# Antibody variants against a HIT domain-containing protein

Our target is a eukaryotic HIT domain-containing protein: MSEEPKELTLFEKIANHTIPSDMVYEDDLCCAFKDINPCAPVHIIVVPKVCDGLTQLRYMREDQEQLVGHLMRVVGIVAMQQHLEPGYRVVINDGPDAQQTVLHLHIHVIGGKKCGWPPV

We start from this antibody Fv, numbered sequentially along each chain: VH: EVQLVESGGGLVQPGRSLRLSCTASGFKFRIVYMDWVRQAPGKGLEWVAEIQSYTRSGHTEYAESVKGRFTISRDDSKSIVYLQMNSLRTEDTALYYCTRLRIIVINKIRISWFLVWGKGTTVTVSS VL: DIQMTQSPSSVSASVGDRVTITCRASQSISDLLNWYQQKPGKAPKLLIYKASTLQSGVPSRFSGSGSGTDFTLTISSLQPEDFASYFCQQSYALPFTFGGGTKVEME

Predicted starting complex, target first:
């Protein structure tokens, strides 16, 4: 039971190029790609390449703080690269009430239009 | 702390073989590209070989001067990269560095550099 | 293969001097050029990537510029620890290739 092979998540398969995507950023820690069903003119997903138990923000370990900090820096890089100087929204969904469906931490970068208020 | 430590260098005669090892620590080894770069005495730097991350099938590339004679490989469970050097020649005499290649791809433009270098291991090929 | 021609091969300078090193590629490499410092008996150390971006922890007296075929590394005010060899490297295409190096030595 503790030694069952772990199947790669959808985002791990995208990150290792097993599944094609419209990738706009990649480094050795993370990648960013366009959402296949965008909710705005710019809708990018930023993910760590390796899930490493980080299925949700609630499970982040202390030794993953630098990784998550890097992901947020990449959010800023990708936003400017996508010409989101007027502003953008950053969303992390955690759990069923947030409608998270992939158990691999991912950060939505949403812009290219005036976002609604309140933020839900 | 990020470190790369090479070993396995030495003095060998032409036509003989040698295997270099590079032990990595302080980073997630299996997701990075690793390269070998050499520096002949009193000369510049020459790229030798590269192995892609295991998660990308471990594809390898070689400089033309070593193709067919050298083989790069990796053991991700031990965080070690190897360089098997067969049919050694006097012109292979150099200090061999293990390096971690950092790669960023932005809008399909690949940006890369040798981020981390070991201190090197000396290979001398002499009669 | 993309040839990298680096000049000068050596320069004698004093602490406080401005030092300029140039690197020329045999074809356009965009801004995909890196600079390394190597002190005697030590491994190379990254200074600058993508022509002009300083690596973390590199002093601001180092700067890089250029695009296409012509690139420059500048040390605005030479310090004692800057006496070393400097190498450019193109990352545009395999095989990665390096300039021949520039030795910066004490006058």
């Amino acid at each position: 039971m503790s030694e069952e092979p772990k199947e790669l998540t959808l985002f791990e398969k995208i990150a290792n190029h097993t599944i094609p995507s419209d990738m706009v950023y990649e480094d050795d820690l993370c990648c960013a790609f366009k959402d296949i069903n965008p909710c705005a003119p710019v809708h990018i997903i930023v993910v760590p390449k390796v899930c490493d138990g980080l299925t949700q923000l609630r499970y982040m370990r202390e030794d993953q703080e630098q990784l998550v900090g890097h992901l947020m820096r990449v959010v800023g890089i990708v936003a400017m690269q996508q010409h989101l100087e007027p502003g953008y929204r950053v969303v992390i969904n955690d759990g069923p009430d947030a409608q998270q469906t992939v158990l691999h931490l991912h950060i939505h970068v949403i812009g290219g239009k005036k976002c609604g208020w309140p933020p839900v | 702390e990020v470190q790369l430590v090479e070993s396995g260098g030495g003095l060998v005669q032409p036509g003989r073989s040698l295997r270099l090892s590079c032990t990595a620590s302080g980073f997630k080894f299996r997701i990075v590209y690793m390269d070998w770069v050499r520096q002949a005495p009193g000369k510049g730097l020459e790229w030798v070989a590269e192995i892609q991350s295991y998660t990308r099938s471990g594809h390898t590339e070689y400089a033309e001067s070593v193709k067919g004679r050298f083989t790069i490989s990796r053991d991700d469970s031990k965080s070690i990269v190897y360089l098997q050097m067969n049919s050694l020649r006097t012109e292979d005499t150099a200090l061999y560095y293990c390096t971690r290649l950092r790669i960023i791809v932005i809008n399909k433009i690949r940006i890369s550099w040798f981020l981390v270098w070991g201190k090197g291991t000396t290979v001398t090929v002499s009669s | 293969d993309i040839q990298m021609t680096q000049s000068p091969s050596s320069v004698s300078a004093s602490v406080g001097d401005r030092v300029t090193i140039t690197c020329r590629a045999s074809q356009s490499i965009s801004d995909l050029l890196n600079w390394y410092q190597q002190k005697p008996g030590k491994a190379p150390k990254l200074l600058i990537y993508k022509a002009s971006t300083l690596q973390s922890g590199v002093p601001s007296r180092f700067s890089g510029s250029g695009s296409g075929t012509d690139f420059t590394l500048t040390i605005s005010s030479l310090q004692p620890e800057d006496f070393a060899s400097y190498f450019c490297q193109q990352s545009y295409a395999l095989p990665f290739t390096f300039g021949g190096g520039t030795k910066v030595e004490m006058e």

Every structure and binding effect we discuss is computed, and none is measured.

## Around target D28 and H17

We begin in CDR-H3 with heavy R100Q, which ranks lower than the starting design. Heavy R100 forms a salt bridge with target D28, and with glutamine there, the antibody cannot be placed reliably. Glutamine is polar but uncharged, so the positive charge probably matters. The start remains our working design.

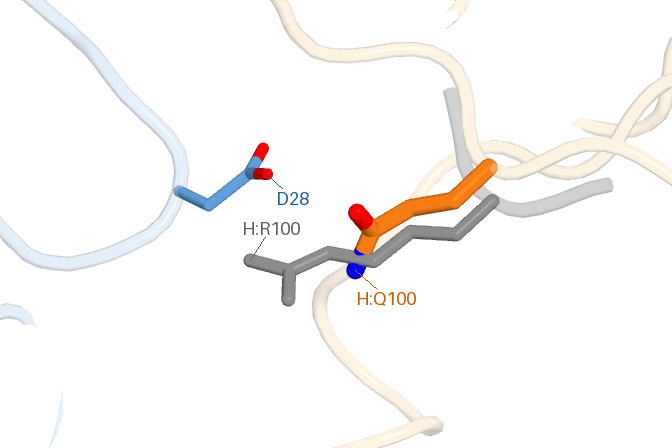
Heavy R100Q beside target D28, with the old side chain in gray, the new one in orange and the target in blue. Each close-up shows one of several predicted models, with close polar atoms joined by dashes; a bond that most other predictions lack is treated as absent in the text.

Next, heavy S53N and R56F in CDR-H2 are together predicted to impair binding. Heavy S53 has no steady contact, but heavy R56 lies against target H17, hydrogen-bonds to it and pairs with target E26. The variant's pose is uncertain. Phenylalanine can supply neither polar interaction, making it the likelier cause, though the two changes are not separated.

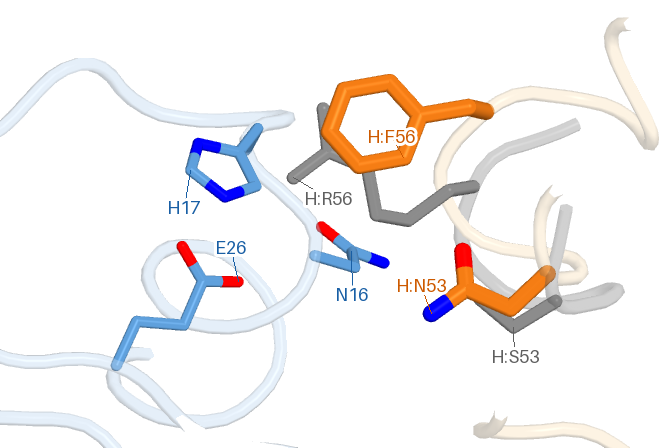
Heavy S53N and R56F with target N16, H17 and E26.

## Along the target strand, V24 to E26

Heavy I106F, in CDR-H3, ranks lower. The isoleucine rests against target Y25 on the strand and target Q81 on a helix. No dependable structure emerges for phenylalanine, so we can only suggest that its rigid ring suits this space less well than a compact, branched side chain.

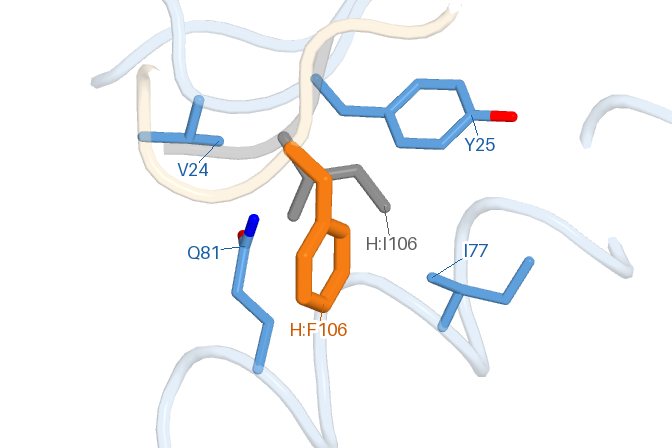
Heavy I106F among target V24, Y25, I77 and Q81.

Round four combines heavy R102K and V105I, and is predicted to improve binding. The lysine keeps the salt bridge to target D28, without the arginine's packing. Heavy I105 keeps the backbone-to-backbone hydrogen bond with target E26 and, being one carbon larger, also packs against that residue. Meanwhile, heavy N107 loses its packing with target Q81. The added packing at target E26 may help, but either change could be responsible. Both enter the working design.

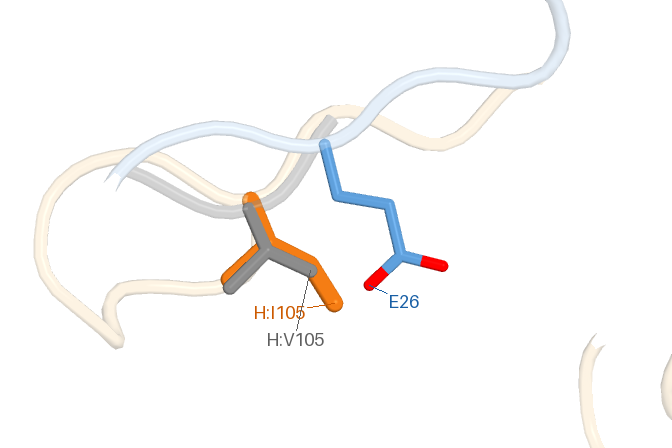
Heavy V105I next to target E26.

Now take heavy I105L, which is predicted to be deleterious. Leucine makes the same backbone bond and also packs against target E26, so the contacts do not explain the result. One possibility is that isoleucine, branched close to the backbone, better favors the extended shape needed to pair with a strand. We keep isoleucine.

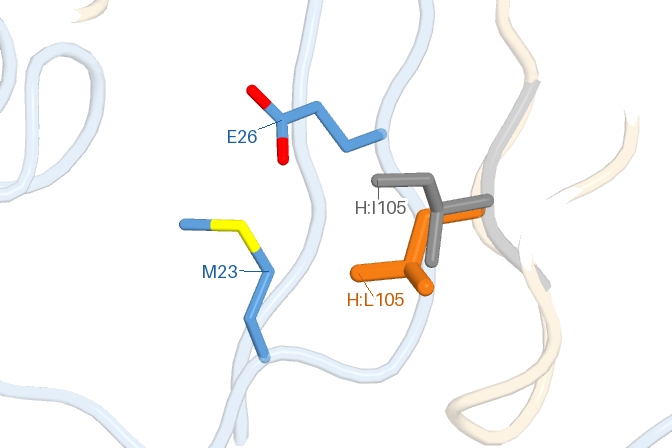
Heavy I105L with target M23 and E26.

With heavy I105W and K108L, the design ranks far lower. In the working design, heavy I105 lies along target E26 and heavy K108 forms a salt bridge with target D22. The variant has no trustworthy pose. Tryptophan may crowd the strand pairing, and leucine removes a charge, but we cannot divide the cost between them.

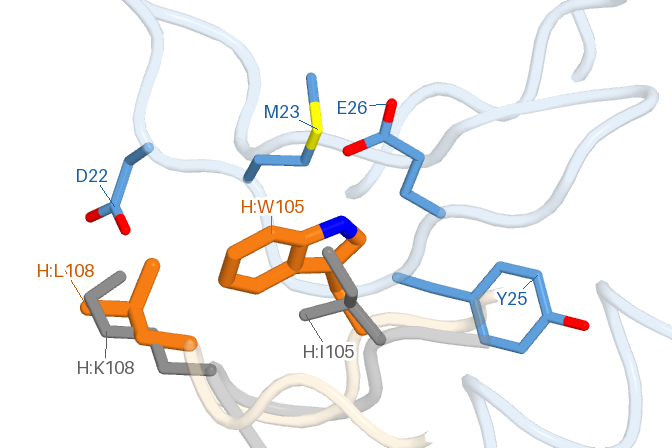
Heavy I105W and K108L with target D22, M23, Y25 and E26.

## The acidic stretch, target E26 to D28

Round seven pairs heavy R56Y with heavy I103V and is predicted to impair binding severely. Beforehand, heavy R56 engages both target H17 and E26, while heavy I103 only grazes target E26, D27 and D28. The new contacts are too uncertain to read. Tyrosine cannot replace the arginine's salt bridge, although this round alone cannot assign the loss to it.

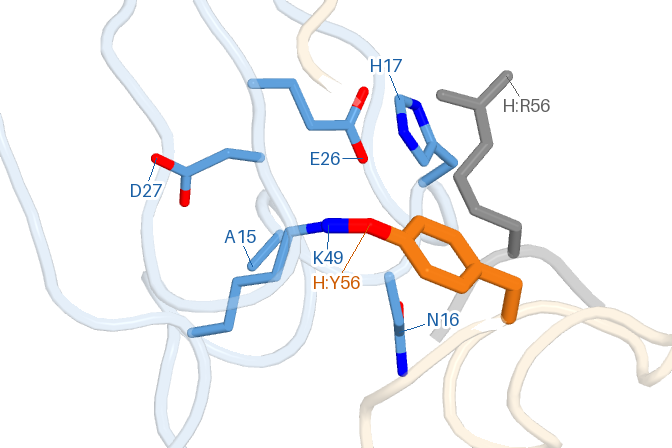
Heavy R56Y near target H17, E26 and their neighbors.

Heavy V32Y in CDR-H1, together with heavy I104L in CDR-H3, ranks much lower. Heavy V32 just brushes target D28, and heavy I104 sits against the ring of target Y25. The variant cannot be positioned with confidence. The tyrosine may be too bulky, or leucine's different branching may disturb the loop beside the strand.

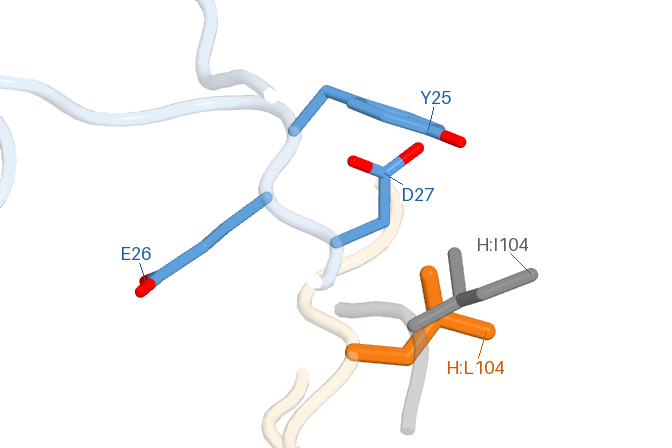
Heavy I104L with target Y25, E26 and D27.

What about heavy I103V alone? It ranks higher and joins the working design. Like isoleucine, valine hardly reaches target E26, D27 and D28, so its own contacts offer no explanation. Elsewhere, heavy T55 gains packing with target N16 and a hydrogen bond to target K49, while heavy K108 loses its salt bridge to target D22. Perhaps the smaller side chain lets the loops settle differently. The result also points to heavy R56Y as the source of the loss in round seven.

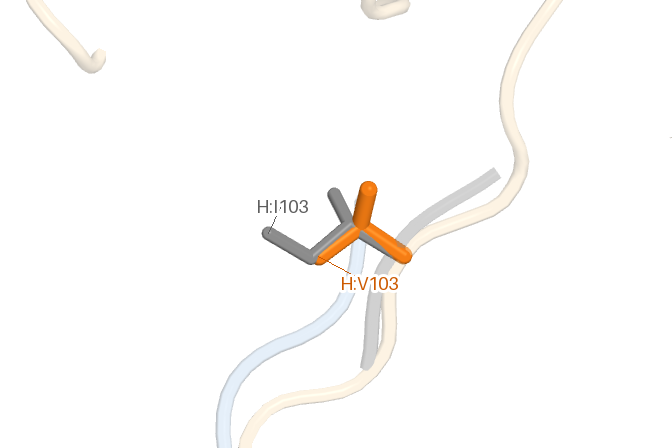
Heavy I103V, with no target residue close enough to be drawn.

## From target H17 across to Q81

Round ten brings heavy R56Q and I106F, a pair predicted to be strongly deleterious. Glutamine hydrogen-bonds to target H17 and E26, but lacks the arginine's salt bridge and its packing against the histidine. Phenylalanine keeps contact with target Y25 and Q81 and also reaches target I77. Heavy T55 loses its recently gained interactions. Touching more of the helix evidently does not rescue this pair, and since heavy I106F ranks lower by itself in round three, both changes may contribute.

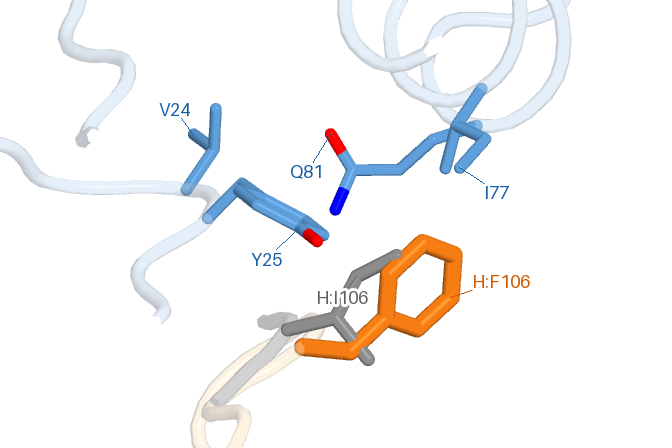
Heavy I106F with target V24, Y25, I77 and Q81.

When heavy K102N comes with heavy N107L, the design ranks far lower. Heavy K102 pairs with target D28. Heavy N107 bonds through its backbone to target V24 and, in the current working design, both packs against and hydrogen-bonds to target Q81. We get no reliable view of the variant, but giving up a charge and a hydrogen-bonding side chain could loosen both ends of this CDR-H3 segment.

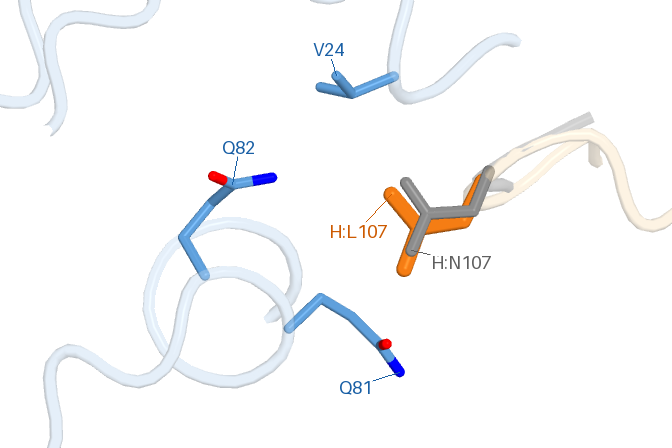
Heavy N107L near target V24, Q81 and Q82.

Heavy R56Y with heavy I104V is predicted to impair binding greatly. Valine, like isoleucine, lies against target Y25. Tyrosine packs against target H17 and E26 and hydrogen-bonds to the glutamate, but the salt bridge and the hydrogen bond to the histidine are gone. Heavy T55 also loses its hold on target K49. Every variant lacking heavy R56 ranks lower, which suggests that neutral side chains substitute poorly for it.

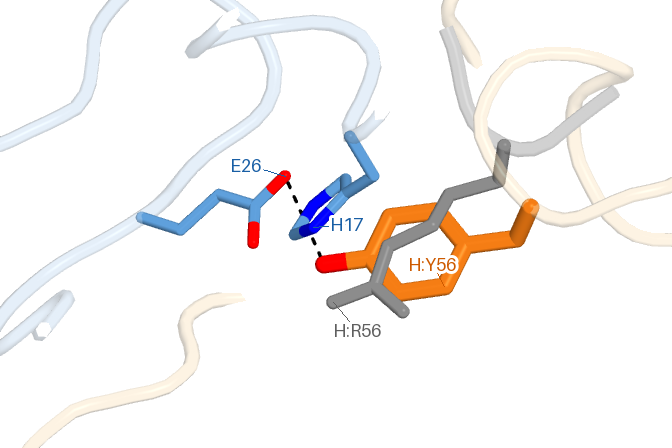
Heavy R56Y beside target H17 and E26.

## Around target Y25, D28 and V50

In CDR-H1, heavy I31N ranks lower. Isoleucine lightly touches target D28 and L29, and asparagine makes similarly faint contact with target D28 and V50. Such marginal contacts do not account for the drop, and the working design stays as it is.

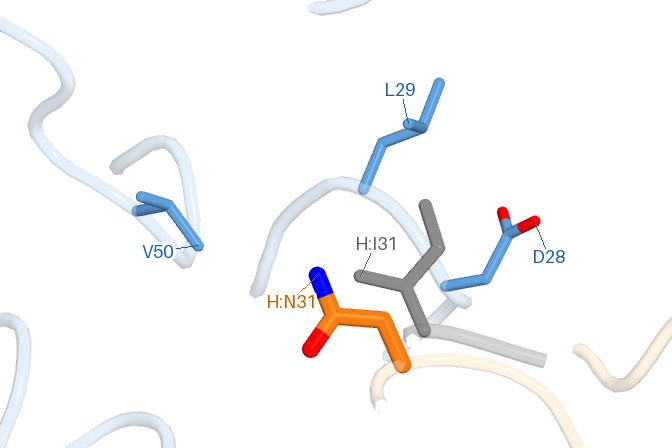
Heavy I31N with target D28, L29 and V50.

On its own, heavy I104V is predicted to be neutral. Both side chains pack against target Y25, so the extra carbon appears dispensable. That makes heavy R56Y the likely cause of the loss in round twelve. With nothing gained, we retain heavy I104.

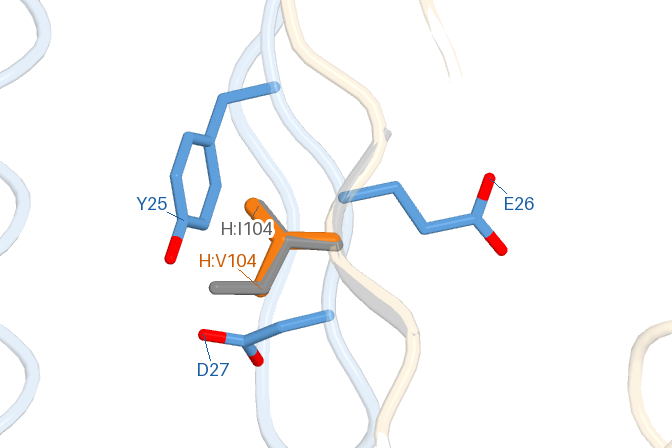
Heavy I104V beside target Y25, E26 and D27.

Round fifteen combines heavy I31D and T55W, and is predicted to be beneficial. Heavy T55 packs against target N16 and K49 and hydrogen-bonds to the lysine. Tryptophan gives up that bond but spreads across target A15, N16, K49 and V50. The aspartate only skims target D28, and heavy I105 loses its packing with target E26. The broad indole ring is a plausible source of the gain, though neither change is tested alone. We carry both forward.

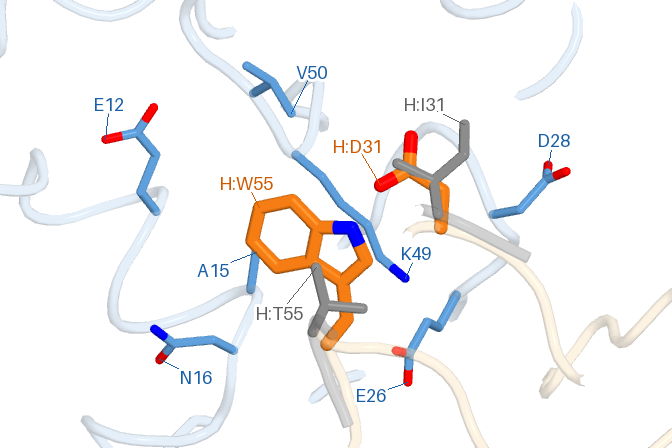
Heavy T55W and I31D with target residues including A15, N16, D28, K49 and V50.

Back in CDR-H3, heavy V103H ranks lower. Where valine scarcely meets the target, histidine packs against target D28 and hydrogen-bonds to it, and heavy I105 regains its packing with target E26. However, heavy K102 loses its salt bridge to target D28. Histidine may be displacing a more valuable partner for that aspartate, so we keep valine.

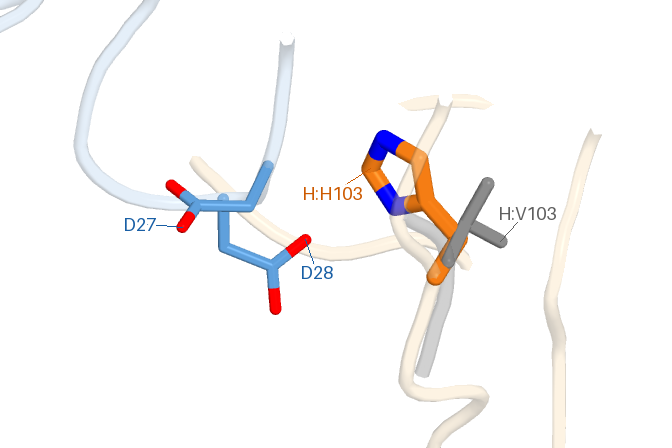
Heavy V103H next to target D27 and D28.

Heavy D31L is predicted to impair binding. Leucine grazes target L29 and V50 as well as D28, and heavy I105 again recovers its packing with target E26. The contacts do not tell us why aspartate does better, especially near another acid. Polarity alone seems insufficient, since asparagine ranks below isoleucine here. Heavy D31 stays.

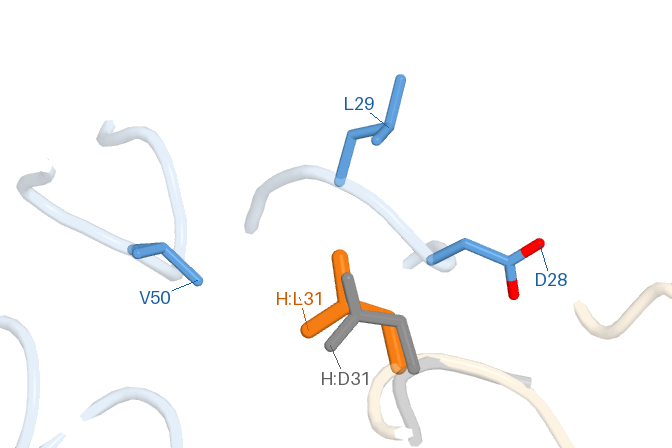
Heavy D31L with target D28, L29 and V50.

## The interface as a whole

The best design is the one from round fifteen, carrying heavy I31D, T55W, R102K, I103V and V105I with an unchanged light chain. It ranks far higher than the start, and its interface is predicted with confidence.

Here is its sequence: VH: EVQLVESGGGLVQPGRSLRLSCTASGFKFRDVYMDWVRQAPGKGLEWVAEIQSYWRSGHTEYAESVKGRFTISRDDSKSIVYLQMNSLRTEDTALYYCTRLKVIIINKIRISWFLVWGKGTTVTVSS VL: DIQMTQSPSSVSASVGDRVTITCRASQSISDLLNWYQQKPGKAPKLLIYKASTLQSGVPSRFSGSGSGTDFTLTISSLQPEDFASYFCQQSYALPFTFGGGTKVEME

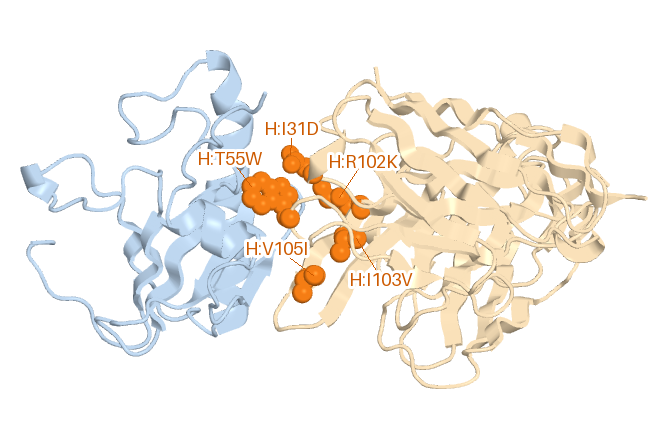
The final complex, with the target in pale blue, the antibody in pale orange and side chains that differ from the start as orange spheres.

So what does this target want? The predictions favor a CDR-H3 that runs along its strand, with backbone hydrogen bonds from heavy I105 to target E26 and from heavy N107 to target V24. They favor compact, beta-branched side chains here: isoleucine or valine at heavy 104 against target Y25, and isoleucine at heavy 105 and 106.

They also favor positive charges facing the target's acids, with heavy R100 and K102 at target D28, and heavy R56 spanning target E26 and H17. Heavy 103 does best when small. A broad aromatic at heavy 55, covering target A15, N16, K49 and V50, is favored in company with aspartate at heavy 31.

The predictions argue against neutralizing those positive charges, placing leucine or large rings along the strand, and adding a contact at the expense of an existing salt bridge to target D28.